The target is a peptidoglycan binding-like domain-containing protein from Myxococcota: MSAFEHNSEKFGYINLEDFDGVQTALAHLGFDPGKADGIDGPKTQTAVRAFQASAAIGIDGIVGPITRQALVDSLATKADEGSAAS

Here is the starting nanobody, numbered sequentially along the chain: EVQLLESGGGEVQPGGSLRLSCAASGFTISDYYMSWYRQAPGKQREWVSVIFIEGITVYAESVKGRFTISRDNAKNTLYLQMSSLRAEDTAVYYCVRGYMSKGDTRQDSLAYWGQGTLVTVKP

Predicted structure:
């Protein structure tokens, strides 16, 4: 069921099936989406495209399965960097 | 044929500045998302910055406020102005033409990468 989700002590639970979850993920990764309100506004579009560039995937501003998987992978990597102390 | 040729790398003291250039041929740089990446010894490649087709610029957190990506469309050249350089900025820097696609798709081998230019910030 949860093909695109993240759960860690650093970031908590994020459901990337939900667009506000996508926005929350982008913010954690250092891409300012504006408010995580589920609305695909200009700041969110800038953040999505910048993230796609950073992940070396197609830059089209569309959050589909490839972008969602890249977000999952990036969150896992960033959470491990912060949790290496344990 | 698409070619990306980086230059401007070298040795620099901490706190110093360098400007990297990427001369593009075989395409018009203003039609593409253009990026800088870097790879430090023993580390994976790290994205540094992107300039959008419409001119919006975005930076990795580690370089915000210190690096500026820009382009000169008349010279078909991408730039990375680096300042306040630190030892952790030591890396080979690559100019990259981003993959433009319609729809959420995997970026295979369609992105074009330059040969890289070495920046060494002395300890």
């Amino acid at each position: 069921m949860s093909a695109f989700e993240h759960n860690s002590e650093k970031f908590g639970y994020i459901n990337l099936e939900d667009f506000d979850g996508v926005q929350t993920a982008l913010a954690h990764l250092g891409f300012d989406p504006g408010k995580a309100d589920g609305i695909d506004g200009p700041k969110t579009q800038t953040a999505v495209r910048a993230f796609q560039a950073s992940a070396a995937i197609g830059i089209d501003g569309i959050v589909g399965p490839i972008t969602r998987q890249a977000l999952v992978d990036s969150l896992a990597t960033k959470a491990d960097e912060g949790s290496a102390a344990s | 044929e698409v070619q990306l040729l980086e230059s401007g790398g070298g040795e620099v003291q901490p706190g110093g500045s360098l400007r990297l250039s990427c001369a593009a041929s075989g395409f018009t740089i203003s039609d593409y998302y253009m990026s800088w990446y870097r790879q430090a010894p023993g580390k994976q490649r790290e994205w540094v910055s992107v300039i959008f087709i419409e001119g919006i610029t975005v930076y990795a957190e580690s370089v915000k406020g210190r690096f500026t990506i820009s382009r000169d469309n008349a010279k078909n050249t991408l730039y990375l102005q680096m300042s306040s350089l630190r030892a952790e900025d030591t890396a080979v820097y690559y100019c990259v033409r981003g993959y433009m696609s319609k729809g959420d798709t995997r970026q295979d081998s369609l992105a074009y990468w330059g040969q890289g230019t070495l920046v060494t910030v002395k300890p």

Every structure and binding verdict here comes from computation rather than measurement.

We begin with Y99S, and here's the deal: it is predicted to bind far worse than the start, our template. The binder's Y99, in CDR3, rests against target G58 and shares a backbone hydrogen bond with target I59. Serine yields no reliable pose, perhaps because this template needs the ring's packing.

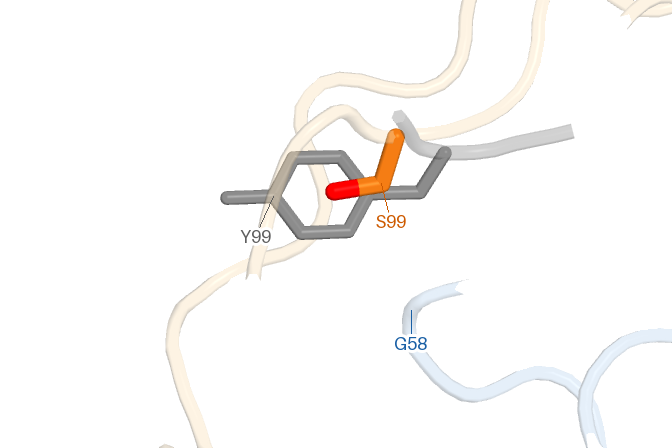
Y99S beside target G58, with the old side chain gray, the new one orange and the target blue. Only one of the repeated predictions is pictured each time, with dashes for its possible hydrogen bonds; the description keeps to bonds found in a majority of the models.

Should I56L be made in CDR2, predicted recognition of the target deteriorates. The isoleucine only grazes target T46, yet with leucine the complex becomes uncertain. So faint a contact doesn't explain the loss.

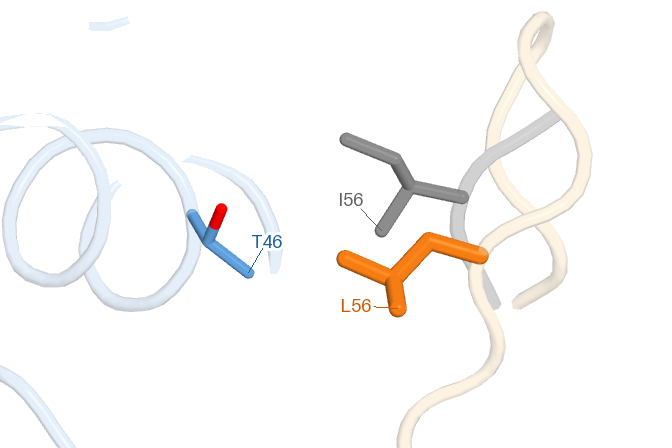
I56L beside target T46.

S35L+V50M+F52T leaves the nanobody a much weaker predicted binder. In the template, CDR1's S35 brushes target A53, while in CDR2, V50 covers target A50 and A53, and F52 lies across target T46, R49 and A50. No convincing pose remains. The fit against this helical surface is probably disturbed, but we can't blame any one substitution.

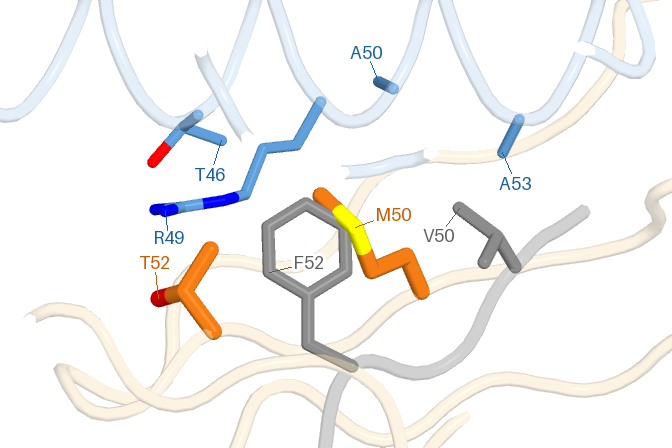
V50M+F52T with target T46, R49, A50 and A53.

Here's the deal with Y99P+R106E+Q107E, all in CDR3: modelled binding is about the same. Proline lacks an amide hydrogen and loses the backbone bond to target I59, but sits against target I57 and G58. The glutamates give up contacts with target I66 and A56. The pose shifts, and binder M100 and S101 form backbone bonds with target A56, which may compensate.

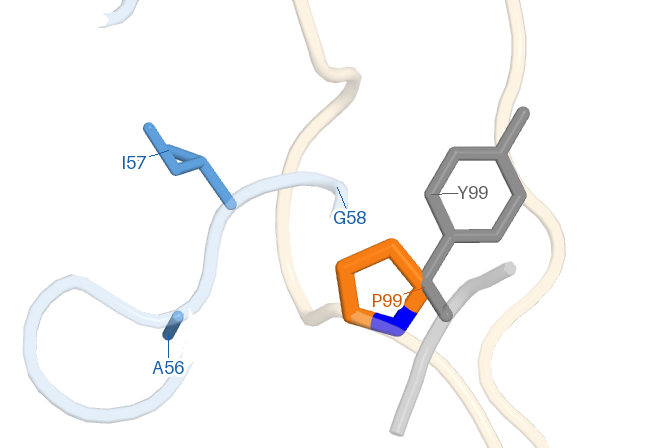
Y99P with target A56, I57 and G58.

Should we make D104I, predicted recognition deteriorates sharply. This CDR3 aspartate hydrogen-bonds to the backbone of target G64, I66 and T67, to the T67 side chain and, through its own backbone, to target D60. Isoleucine's side chain cannot form hydrogen bonds, which may be why no dependable pose emerges.

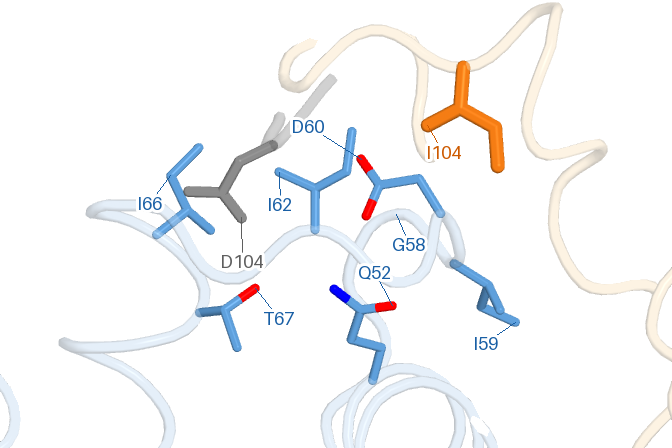
D104I laid onto the template's pose, near target D60, I66 and T67.

G98N leaves the nanobody a stronger predicted binder. Glycine at this CDR3 position hardly reaches target I59, whereas asparagine nestles against it. The added packing seems to outweigh a lost salt bridge between binder E54 and target R49. This design becomes the template.

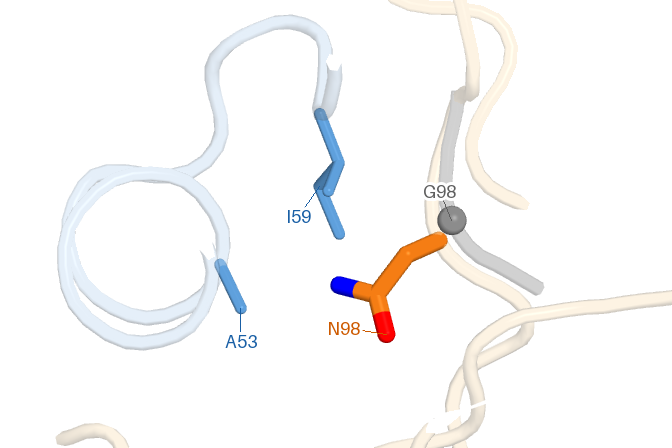
G98N with target A53 and I59.

Now take F52Y+I56Q+G103Y: it is expected to bind far worse. In the template, F52 covers target T46, R49 and A50, I56 skims target T46, and G103's backbone bonds to target D60. The design has no trustworthy pose. Added polarity in CDR2 or added bulk in CDR3 could be responsible.

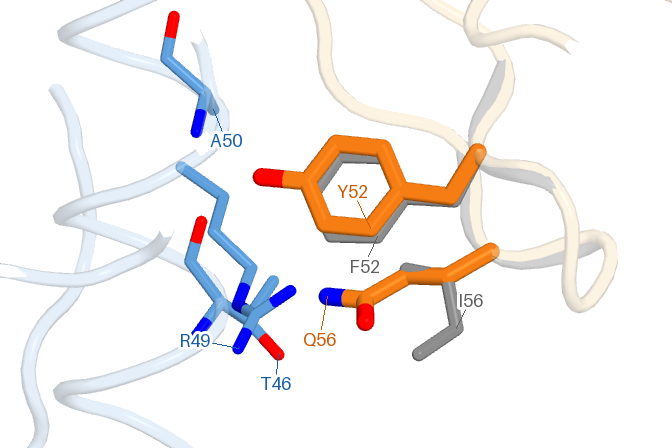
F52Y+I56Q laid onto the template's pose, with target T46, R49 and A50.

Should Y33Q+S101N+D104T be made, computed recognition falls steeply. In CDR1, Q33 keeps the tyrosine's contacts with target R49 and I59, and binder residue 101 stays marginal. But T104 merely grazes target I66, losing the aspartate's hydrogen bonds. That loss is the likeliest cause, given D104I, although this design doesn't isolate it.

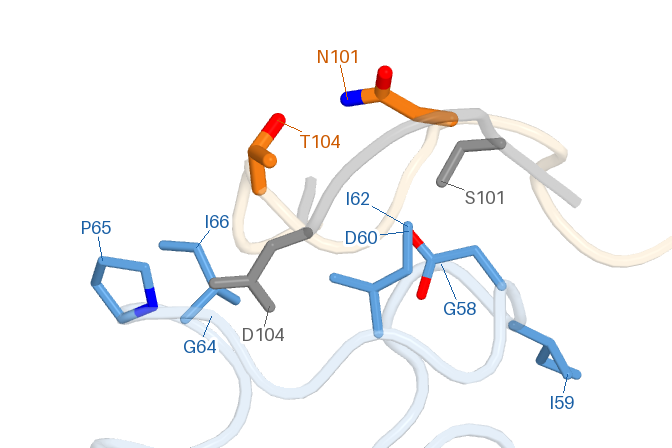
S101N+D104T near target G58, I59, D60, G64 and I66.

S101H leaves us a roughly equal predicted binder. Serine at this CDR3 position brushes target G58, I59 and D60, while histidine makes no lasting contact. Binder D104 also loses some contacts with target D60, G64 and I66, so apparently not all of its network is needed. We keep the template.

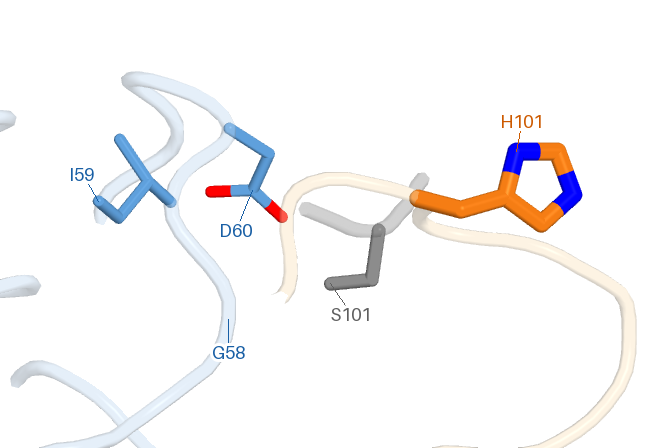
S101H with target G58, I59 and D60.

Here's the story with F52H: it is predicted to bind far worse. Phenylalanine spreads over target T46, R49 and A50, and with histidine the nanobody cannot be placed reliably. A smaller, more polar ring presumably covers the nonpolar parts of those residues poorly.

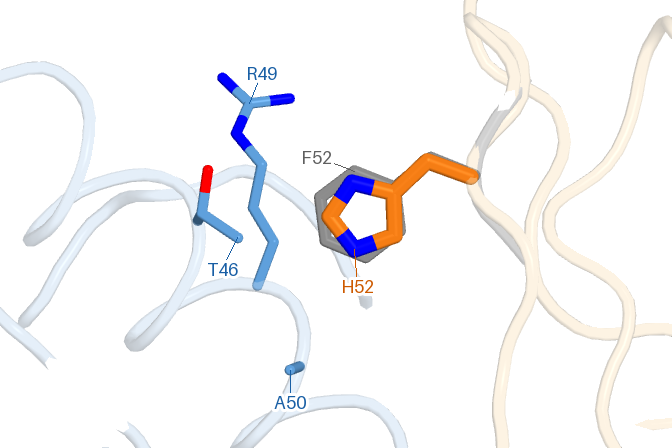
F52H laid onto the template's pose, with target T46, R49 and A50.

Make V50W, and predicted recognition deteriorates badly. Valine fits against target A50 and A53, whose tiny side chains allow a close approach. Tryptophan gives no credible pose, probably because it needs too much room.

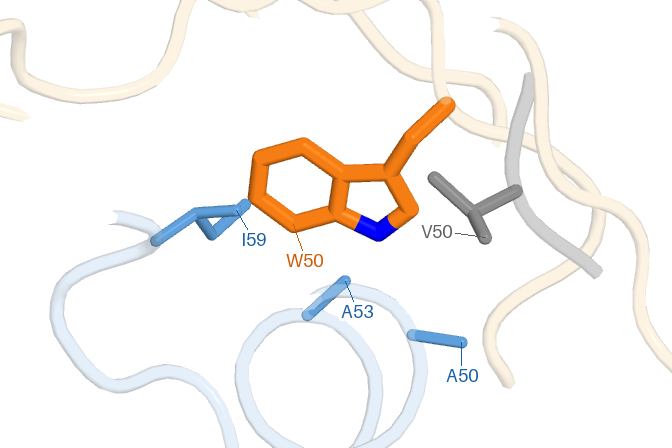
V50W with target A50, A53 and I59.

F52I leaves the nanobody a far weaker binder in the prediction. The phenylalanine's packing across target T46, R49 and A50 gives way to an uncertain complex. Alongside histidine, this suggests that neither a ring nor hydrophobicity suffices alone, and the site prefers both.

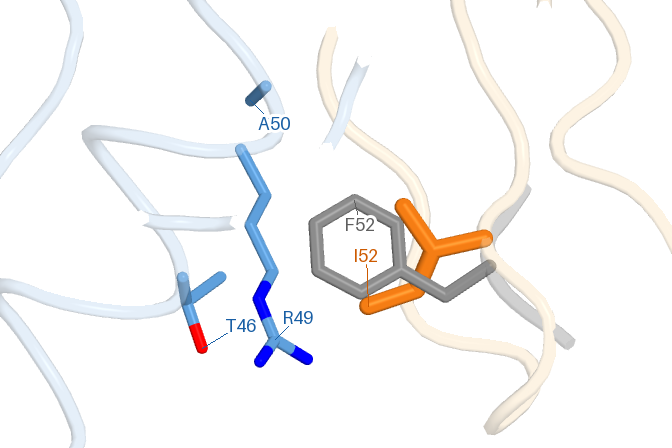
F52I with target T46, R49 and A50.

Here's the deal with R106P: expected binding is about the same, and the template stays. Arginine and proline both lean on target I66 from CDR3, so the positive charge appears dispensable.

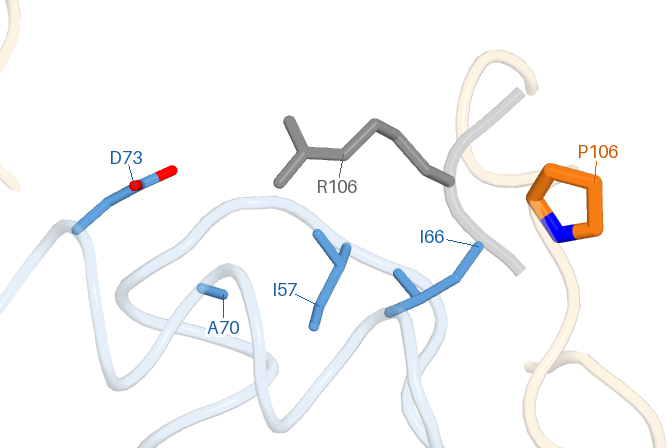
R106P with target I57, I66, A70 and D73.

Should Y99S be made on the current template, predicted recognition improves. Serine keeps the backbone bond to target I59. This substitution was very damaging at the start, and the only difference now is G98N. Perhaps, with binder N98 against target I59 and the tyrosine no longer resting on target G58, the ring has become unnecessary. This design is our new template.

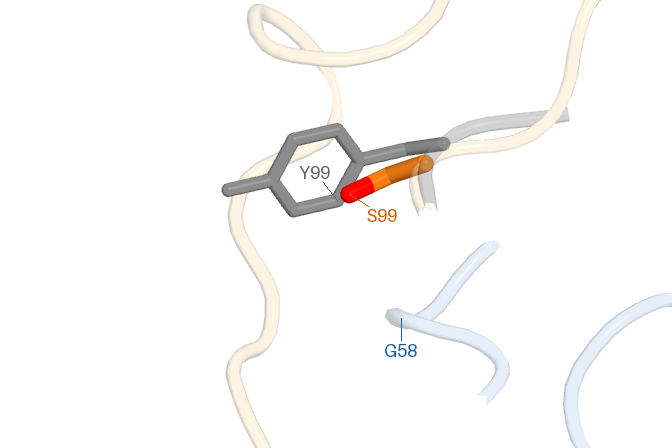
Y99S beside target G58.

A111I leaves the nanobody about as good a predicted binder. Alanine at this CDR3 position makes no lasting contact, while isoleucine reaches target A56. That extra packing brings no clear benefit, so the template is unchanged.

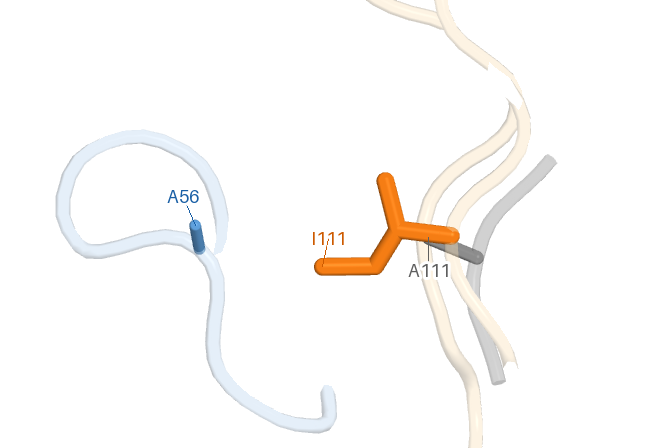
A111I beside target A56.

Now consider I53P+T105F+A111I: it is predicted to bind better. Binder residue 53, in CDR2, has no steady contact before or after. In CDR3, T105 skims target I57, G58 and I66, and F105 skims only I66. Binder I111 again meets target A56, while F52 loses its packing against target A50. These contacts don't explain the gain, and A111I alone was neutral. All three substitutions enter the template.

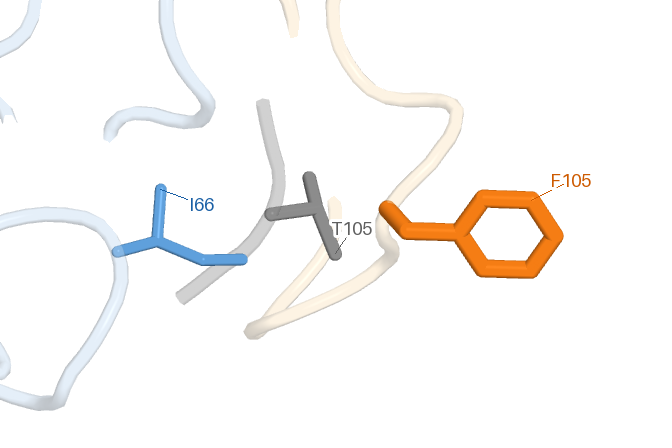
T105F beside target I66, with the old binder laid onto the new pose.

Should S99N be made, predicted recognition continues essentially unaltered, and we keep serine. Like serine, asparagine hydrogen-bonds to the backbone of target I59. It also presses against that residue, and binder E54 regains its salt bridge with target R49, without evident benefit.

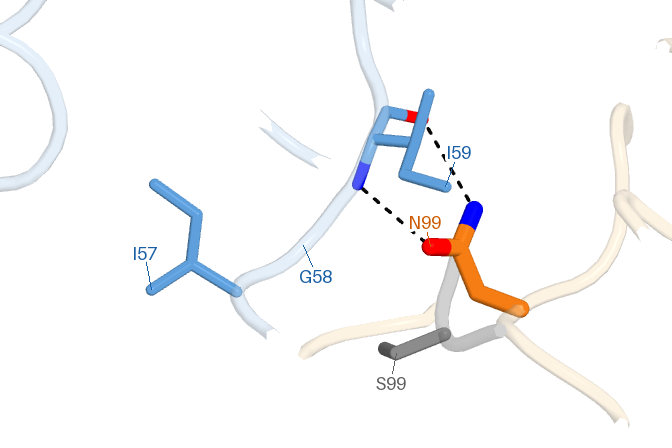
S99N with target I57, G58 and I59.

Y33R leaves the nanobody a much weaker predicted binder. The CDR1 tyrosine hydrogen-bonds to target R49 and lies against both R49 and I59. Arginine produces no reliable pose, plausibly because it brings a second positive charge beside target R49.

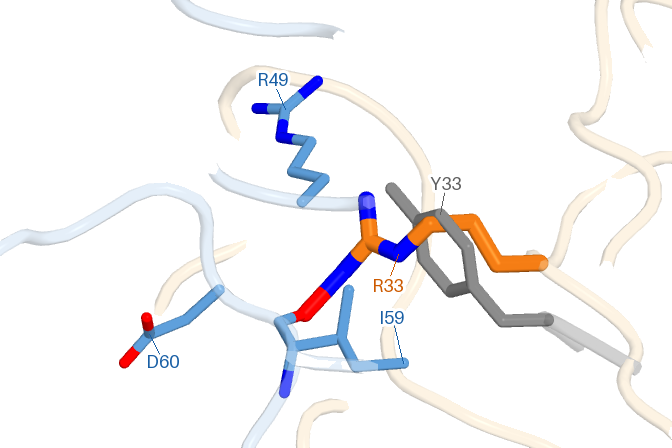
Y33R with target R49, I59 and D60.

The best design, then, carries I53P+G98N+Y99S+T105F+A111I. It has a confidently modelled interface and is predicted to bind far better than the start: EVQLLESGGGEVQPGGSLRLSCAASGFTISDYYMSWYRQAPGKQREWVSVIFPEGITVYAESVKGRFTISRDNAKNTLYLQMSSLRAEDTAVYYCVRNSMSKGDFRQDSLIYWGQGTLVTVKP

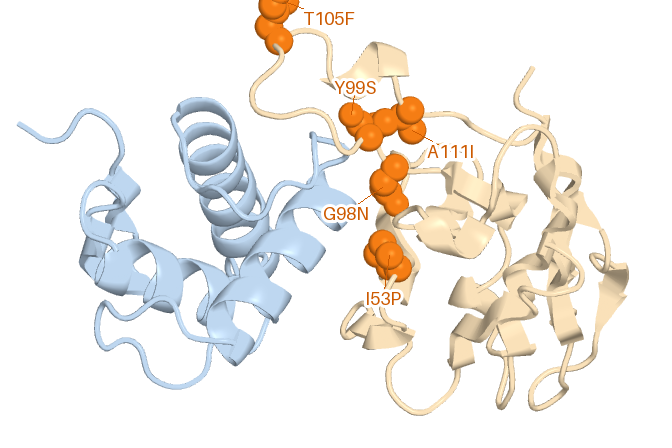
The whole final complex, with the target pale blue, the binder pale orange and side chains that differ from the start as orange spheres.

So what does this target want? Against its helical surface, the predictions favor a compact valine at binder position 50 and a flat, nonpolar phenylalanine at 52, with an uncharged hydrogen-bonding residue such as tyrosine at 33 spanning target R49 and I59. Binder Y37, W47, V58 and E61 also touch the target, though no substitution tests them.

Along the target's loop, the predictions favor binder N98 packed against target I59 and, with N98 in place, a small polar residue at 99 bonding to the I59 backbone. Binder K102 meets target D60 and I62, and I111 meets target A56. Aspartate at 104 is favored in earlier templates, although its contacts are absent from the final interface. Binder positions 101 and 106 are more forgiving.

The predictions argue against bulk at binder position 50, a polar ring or an aliphatic side chain at 52, arginine at 33 and isoleucine at 104. They also favor judging neighbors together, since serine at 99 hurts beside G98 and helps beside N98.